The target is a KOW domain-containing protein. The site addressed here is a set of beta strands and their adjoining loops, and the binder is a 94-residue miniprotein. All structures and binding effects below are predicted by computer, not measured.

Target sequence: MTDKWWLNLRSGDKVYIVGDRRKNSGVATVLQNGKKYIHVVHEARALRVNKSSGRLEDYPKTLIYKSEKHHMVAVDARCQFAGMLQQLSDLHRDDSFIPTEEQLQALNLYLESLR

Starting binder: SSFREMLRSFRRLVPEVDENGALRPPRGGDAYDPGDLPSNETAVRHFKIMAEDAAGMFSPEDRRQVEALLARLEPRISDPRAPLAELVDEVLRQ

A model of the two together, with the target as the first chain:
């Protein structure tokens, strides 16, 4: 279900990379959209994006984004999702909460939509 | 220097020529897949893009070195069997 938007990148296009201890956050420029990898340059270093995942080959936890704004929206969405997970966890710990059949079906429909 | 760091990364993208005149991935690099090996023209274009990306980090000496190397790389576009790797290695040894 992941939108693989990076598969259409072309030489000269820009992407956004979130930094860590070894690199700064910032814009990278696409060198070439190859068969297995998209090659980009960031901070004067050539990096490889694995086309199957949209992650850097040498920094596998690093996703690429369309822009800084795209990254900020993604962070916010993940924070909201984490809050919903916590709410579900709290309900599970409350042994007085007995979900209705309708509530279970609604959750199941949501989970099916993520597949 | 920023120039030399960029050049080391560029070196990993530049194909080598084997004893039969065939292109192959560079030694010890994270080379392109065999089907993605760049021509000299494509490699020079990549060098230009990498240099533009790094321009804000270049000292005046770095910029002079970029310009000098580019002037040496561009003539090799017209000879696809004159690999860039040897020239890049020469510069890195300095």
């Amino acid at each position: 279900m992941t939108d693989k938007w990076w598969l259409n990148l072309r030489s000269g296009d820009k992407v956004y990379i979130v930094g860590d201890r070894r690199k700064n956050s910032g814009v990278a420029t696409v060198l070439q959209n190859g068969k297995k990898y998209i090659h980009v340059v960031h901070e004067a270093r050539a990096l490889r994006v694995n086309k199957s995942s949209g992650r850097l080959e040498d920094y596998p936890k690093t996703l690429i984004y369309k822009s800084e704004k795209h990254h900020m929206v993604a962070v916010d969405a993940r924070c909201q999702f984490a809050g919903m997970l916590q709410q579900l966890s709290d309900l599970h710990r409350d042994d007085s909460f007995i979900p209705t059949e309708e509530q279970l079906q609604a959750l199941n429909l949501y989970l099916e939509s993520l597949r | 220097s920023s120039f030399r760091e960029m050049l080391r990364s560029f070196r990993r993208l530049v194909p080598e020529v084997d004893e039969n005149g065939a292109l192959r991935p560079p030694r010890g690099g994270d080379a392109y897949d065999p089907g993605d090996l760049p021509s000299n023209e494509t490699a020079v274009r990549h060098f230009k893009i990498m240099a533009e990306d790094a321009a804000g980090m270049f000292s005046p000496e770095d910029r002079r070195q970029v310009e000098a190397l580019l002037a040496r790389l561009e003539p090799r576009i017209s000879d696809p069997r004159a690999p860039l790797a040897e020239l890049v290695d020469e510069v890195l040894r300095q």

Initially, the binder's second helix lays Ile49 and Met50 across a strand surface formed by target Thr29, Leu31 and Val41. Its first helix meets target Ala44 and Ala46, while a loop carrying binder Tyr32, Asp33 and Asp36 reaches the target between Gln32 and His39. Each mutant is built on, and compared with, the best design so far, and only improvements are carried forward.

Problem. Indicate whether changing binder Asp33 to Trp raises, lowers, or preserves predicted binding.

Solution. It lowers it sharply. Asp33 hydrogen bonds from the binder's loop to the backbone of target Lys36, and the mutant cannot be placed reliably on the target. A bulky indole is probably a poor replacement for that small polar contact.

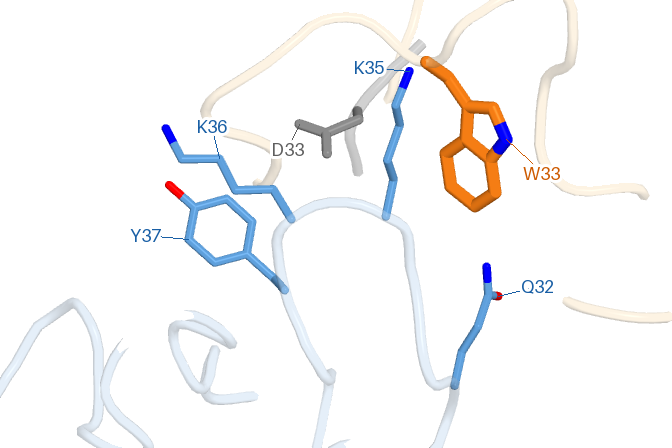
Binder Asp33 (gray) to Trp (orange), overlaid on the earlier pose, with target Gln32, Lys35, Lys36 and Tyr37 in blue. These views use one predicted model apiece and draw its polar contacts as dashes; the description keeps to bonds found in a majority of the models.

Problem. Say we engineer Ser9 to Glu and Ile49 to Thr into the binder. Gain, loss, or no real change in modelled binding?

Solution. No real change. On the first helix, Glu9 turns a glancing contact into a salt bridge with target Arg45 and a hydrogen bond to the backbone of target Ala46. Thr49 still meets target Thr29 and Leu31. Binder Met6, Met50 and Ala54 lose packing, which may offset the additions.

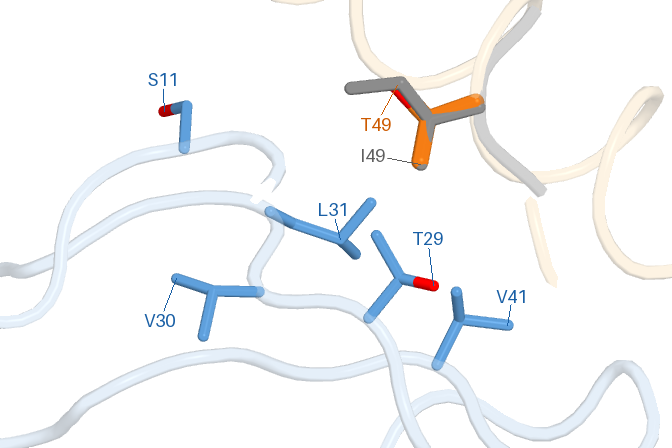
Binder Ile49 to Thr, beside target Thr29, Leu31 and Val41.

Problem. Can you tell whether binder Ala54 to Val damages the interface?

Solution. Yes, binding is predicted to suffer. Ala54, on the second helix, rests against target Ala44, and with valine no dependable pose emerges. The spot may be too tight for a branched side chain.

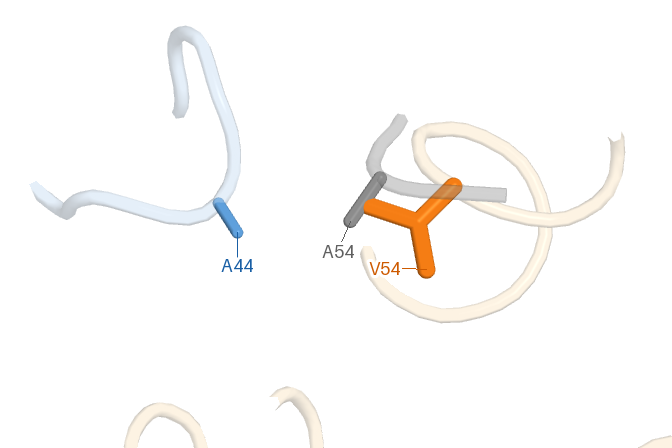
Binder Ala54 to Val, beside target Ala44.

Problem. Does binder Asp30 to His raise, lower, or preserve computed binding?

Solution. It preserves it. This loop residue only grazes target Arg48, and histidine only grazes target Arg48 and Asp58, so the negative charge seems to matter little.

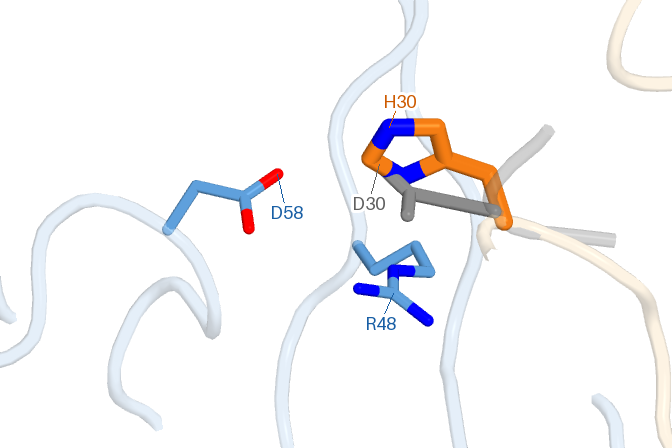
Binder Asp30 to His, near target Arg48 and Asp58.

Problem. Suppose the binder takes Asp36 to Glu and Ala54 to Val together. Gain, loss, or no real change?

Solution. A predicted loss. Asp36 fits against target Gly34 and Lys35 and hydrogen bonds to the latter's backbone, whereas the longer glutamate bonds only to target Gln32. Val54 touches target Glu43 as well as Ala44. New hydrogen bonds form elsewhere, but binder Leu13, Tyr32 and Met50 lose packing. Valine is already unfavorable alone, so glutamate's share is unclear.

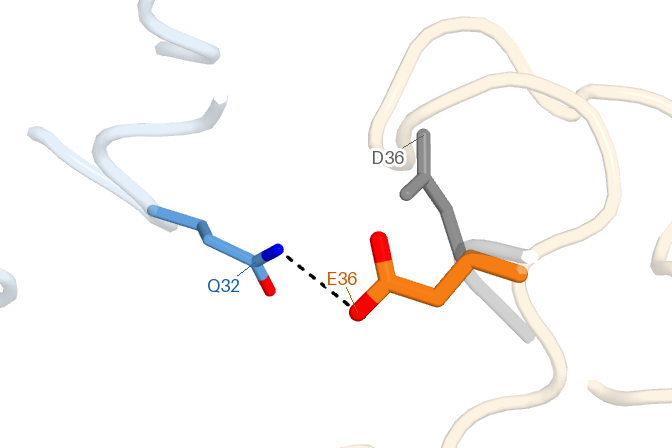
Binder Asp36 to Glu near target Gln32, with the old binder overlaid on the new pose.

Problem. Would you expect binder Ile49 to Val to damage the interface?

Solution. No, predicted binding holds. The shorter side chain gives up target Thr29 but keeps its hydrophobic contact with target Leu31, which may be the more useful partner.

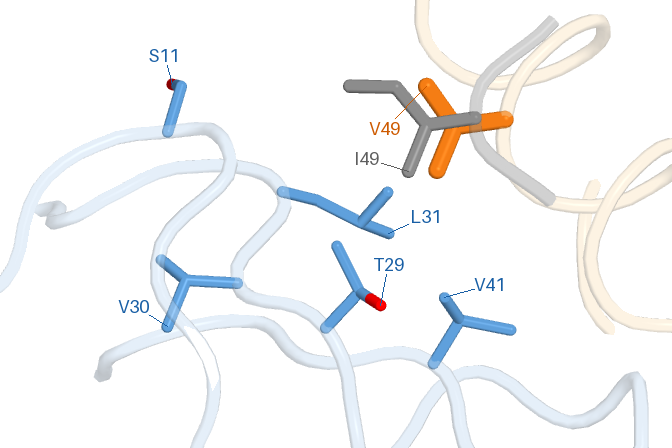
Binder Ile49 to Val, facing target Thr29, Leu31 and Val41.

Problem. Indicate whether binder His46 to Asn raises, lowers, or preserves predicted binding.

Solution. It raises it, and Asn46 joins the best design so far. On the second helix, histidine lies against target Leu31 and Gln32 and hydrogen bonds to the Leu31 backbone. Asparagine keeps only the Leu31 packing, while neighboring binder Arg45 settles against target Ser11. A smaller residue may fit more comfortably, though the contacts do not clearly explain the gain.

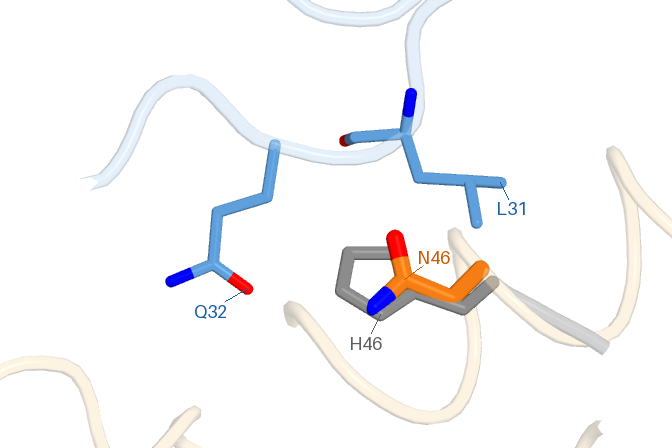
Binder His46 to Asn, beside target Leu31 and Gln32.

Problem. Say we put Ala22 to Arg into the binder. Gain, loss, or no real change?

Solution. No real change is predicted. Neither side chain makes lasting contact with the target from this loop position, so the added charge apparently finds no partner there.

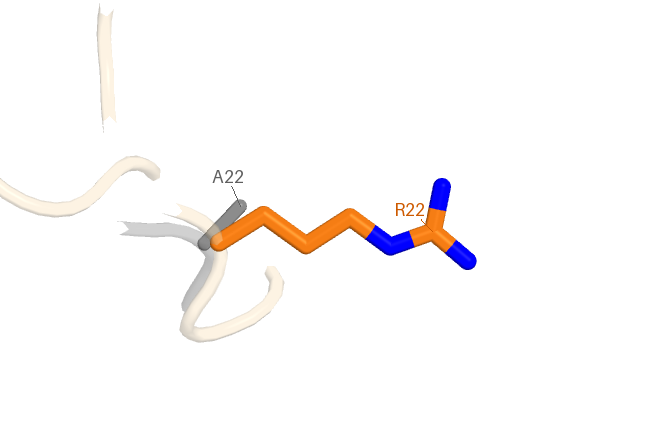
Binder Ala22 to Arg, with no target residue close enough to draw.

Problem. Can you tell whether binder Ser9 to Val with Arg45 to Thr harms the interface?

Solution. Yes, modelled binding suffers. In the best design so far, Ser9 hydrogen bonds to the backbone of target Ala46, and valine offers only packing there. Binder Arg45 bonds to target Ser11, which the short threonine scarcely reaches. Either lost hydrogen bond could be responsible.

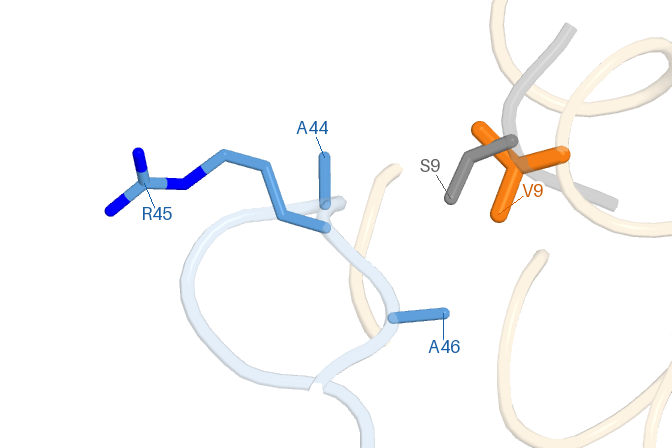
Binder Ser9 to Val, beside target Ala44, Arg45 and Ala46.

Problem. Do binder Asp36 to Ala and Met57 to Phe together raise, lower, or preserve predicted binding?

Solution. They lower it greatly. Ala36 loses the aspartate's hold on target Gln32, Gly34 and Lys35. On the second helix, Phe57 leans on target Glu43, which methionine only brushes. Losing the loop anchor is a plausible cause, but the two substitutions are not tested separately.

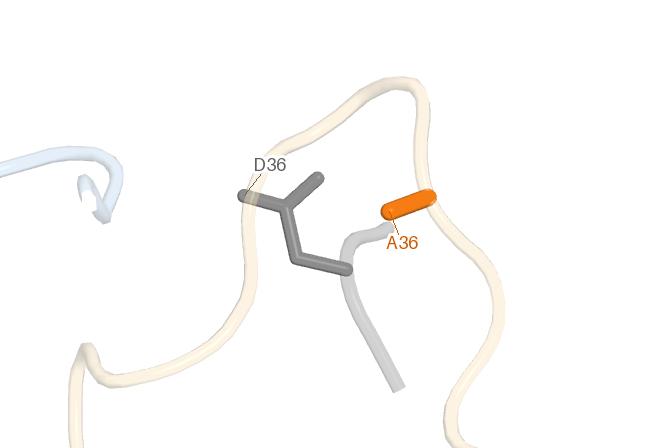
Binder Asp36 to Ala, with the old binder overlaid on the new pose and no target residue near enough to draw.

Problem. Say we engineer Leu13 to Pro and Tyr32 to Gln into the binder. Gain, loss, or no real change?

Solution. A large predicted loss, with no trustworthy pose. Leu13 normally sits against target Ala46, while Tyr32 lies along target Gln32 and His39 and hydrogen bonds to the former. Proline may distort the first helix, and glutamine lacks the aromatic surface, so both could contribute.

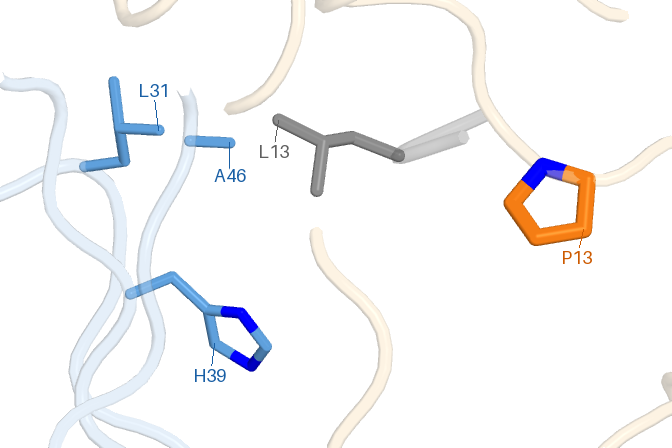
Binder Leu13 to Pro, overlaid on the earlier pose, near target Leu31, His39 and Ala46.

Problem. Would binder Leu70 to Arg damage the interface?

Solution. No, binding is expected to hold. This position on the third helix has no steady contact with the target in either form. A salt bridge appears between binder Glu5 and target Arg45, without evident benefit.

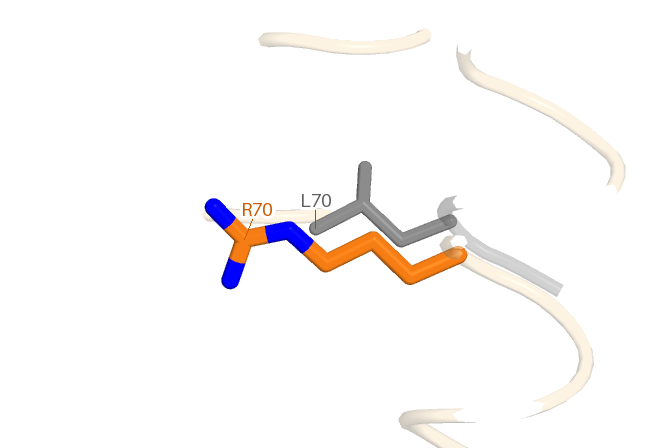
Binder Leu70 to Arg, with no target residue within drawing range.

Problem. With Asn46 now in the binder, indicate whether Ala54 to Val raises, lowers, or preserves computed binding.

Solution. It lowers it. Alanine only skims target Ala44 here, whereas valine presses on target Glu43 and Ala44. Meanwhile binder Leu13 and Tyr32 lose packing, and binder Asp36 loses its bond to the target Lys35 backbone. The extra bulk may lever other parts of the binder away.

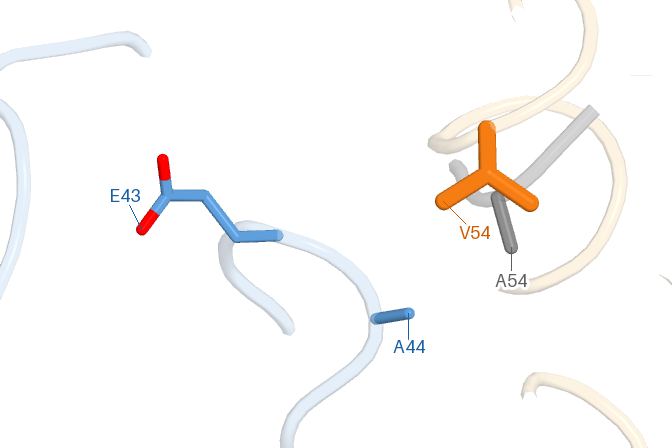
Binder Ala54 to Val, beside target Glu43 and Ala44.

Problem. Suppose we change binder Asn46 to Tyr. Gain, loss, or no real change?

Solution. A loss in predicted binding. The ring reaches target Gln32 in addition to Leu31, but binder Arg45 no longer nestles against target Ser11. This resembles the arrangement with histidine and suggests that the position prefers a compact residue.

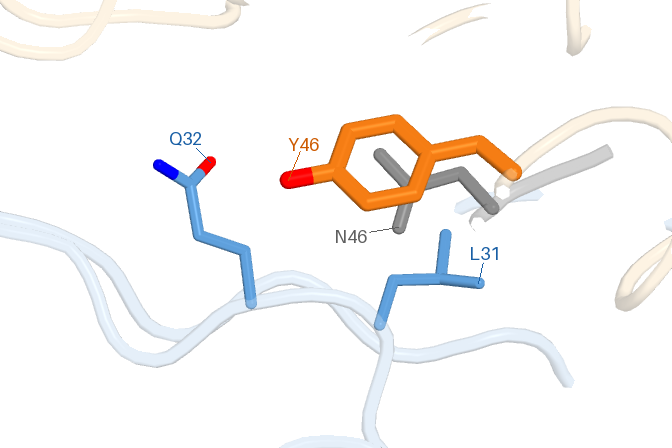
Binder Asn46 to Tyr, beside target Leu31 and Gln32.

Problem. Can you tell whether binder Ser9 to Lys with Asn46 to Arg damages the interface?

Solution. Yes, predicted binding suffers badly. Lys9 trades the hydrogen bond to target Ala46 for packing against target Ala44 and Arg45, bringing like charges together. Arg46 keeps target Leu31 and bonds to target Gln32, but binder Tyr32 and Asp36 lose contacts as Asp33 gains others. Repulsion and crowding are both possible causes.

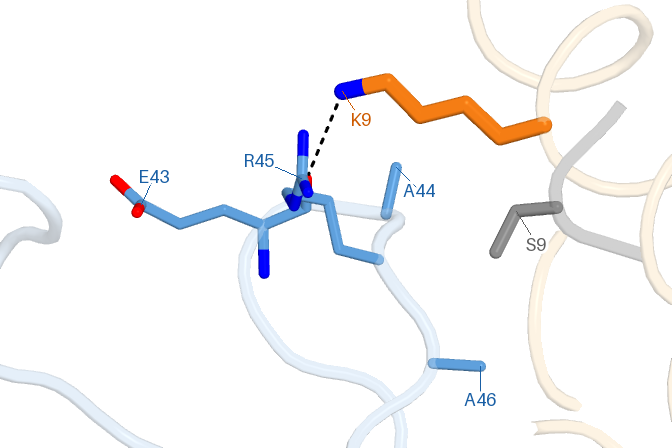
Binder Ser9 to Lys, near target Glu43, Ala44, Arg45 and Ala46.

Problem. Does binder Ser9 to Asn raise, lower, or preserve modelled binding?

Solution. It preserves it. The hydrogen bond moves from the backbone of target Ala46 to that of target Ala44. As with glutamate, a side chain that still bonds to this stretch of backbone seems acceptable.

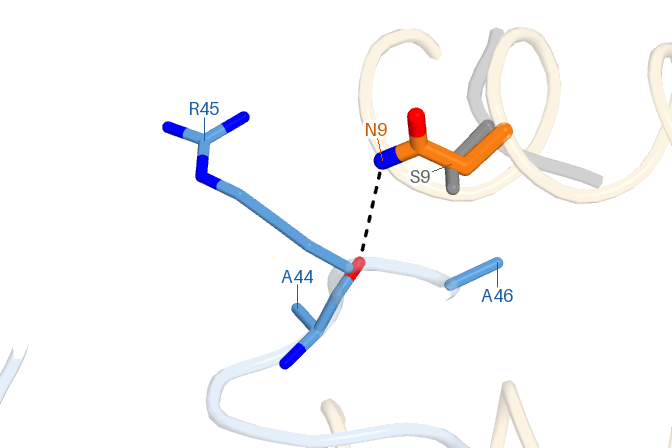
Binder Ser9 to Asn, beside target Ala44, Arg45 and Ala46.

Problem. Say we build Leu13 to Met and Pro38 to Asn into the binder. Gain, loss, or no real change?

Solution. A predicted loss. Met13 keeps target Ala46 and adds target Leu31, while Asn38 loses the proline's faint contact with target Gln32. The binder shifts, and its Tyr32 and Arg45 lose packing. Proline may help shape the binding loop, although the more flexible methionine could also be at fault.

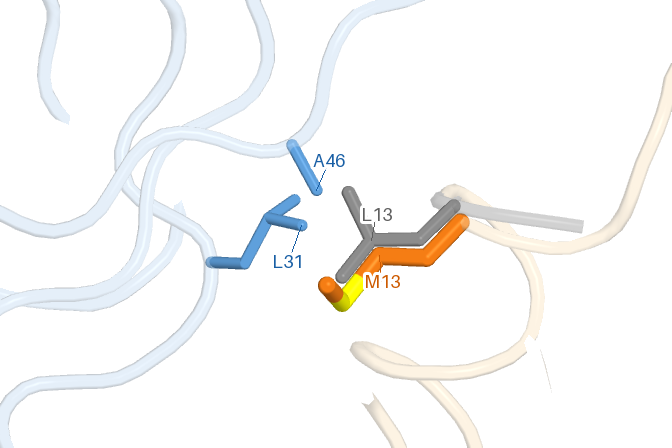
Binder Leu13 to Met near target Leu31 and Ala46, with the old binder overlaid on the new pose.

Problem. Would you expect binder Glu16 to Asp with Asp53 to His to damage the interface?

Solution. No, binding is predicted to benefit, and both substitutions are kept. Loop position 16 makes no lasting target contact either way. On the second helix, Asp53 touches target Val41 and bonds to the backbone of target Glu43 and Ala44. Histidine gives up the Ala44 bond, but spreads over target Ala28, Val41, His42 and Glu43 and adds a hydrogen bond to target Thr29. That broader fit is a likely explanation, though no mutant isolates it.

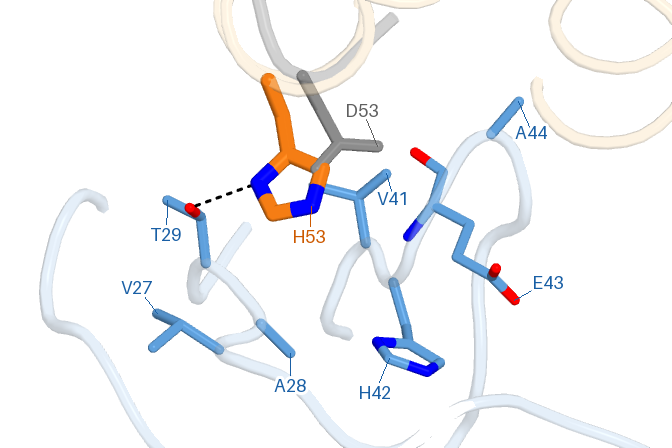
Binder Asp53 to His, among target Ala28, Thr29, Val41, His42 and Glu43.

The best design overall carries Glu16 to Asp, His46 to Asn and Asp53 to His. Its predicted binding is far better than that of the starting binder, and its interface is modelled with confidence.

Final binder: SSFREMLRSFRRLVPDVDENGALRPPRGGDAYDPGDLPSNETAVRNFKIMAEHAAGMFSPEDRRQVEALLARLEPRISDPRAPLAELVDEVLRQ

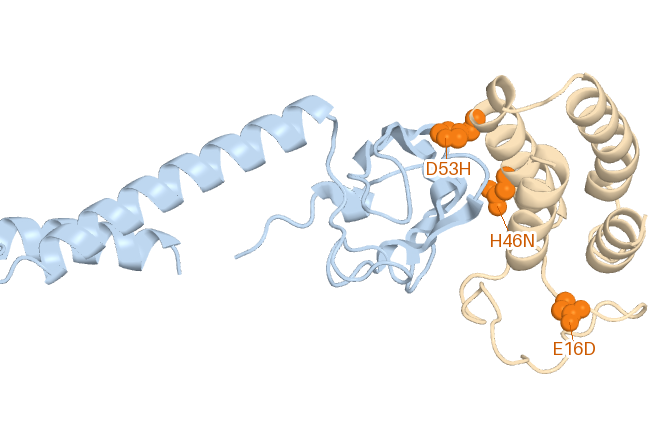
The final complex, with the target pale blue, the binder pale orange and the side chains that differ from the start as orange spheres.

For this target, the predictions favor a helix that covers the strand surface at target Thr29, Leu31 and Val41. Binder Ile49 and Met50 supply the hydrophobic packing, with valine or threonine tolerated at 49. Around them, the favored binder residues are a compact asparagine at 46, a small alanine at 54 and, on the evidence of paired substitutions, a histidine at 53 that both packs and hydrogen bonds, plus an arginine at 45 long enough to reach target Ser11.

On the flanks, the models favor a polar residue at binder position 9 that bonds to the target backbone, and Leu13 against target Ala46. In the binder's loop they favor keeping the aromatic Tyr32 and the short, acidic Asp33 and Asp36. They disfavor tryptophan at 33, large residues at 46 and valine at 54. Less certainly, since these come in pairs, they disfavor proline at 13, lysine or valine at 9, and replacing Pro38. Extra contact at one position often fails to improve predicted binding when it costs contacts elsewhere.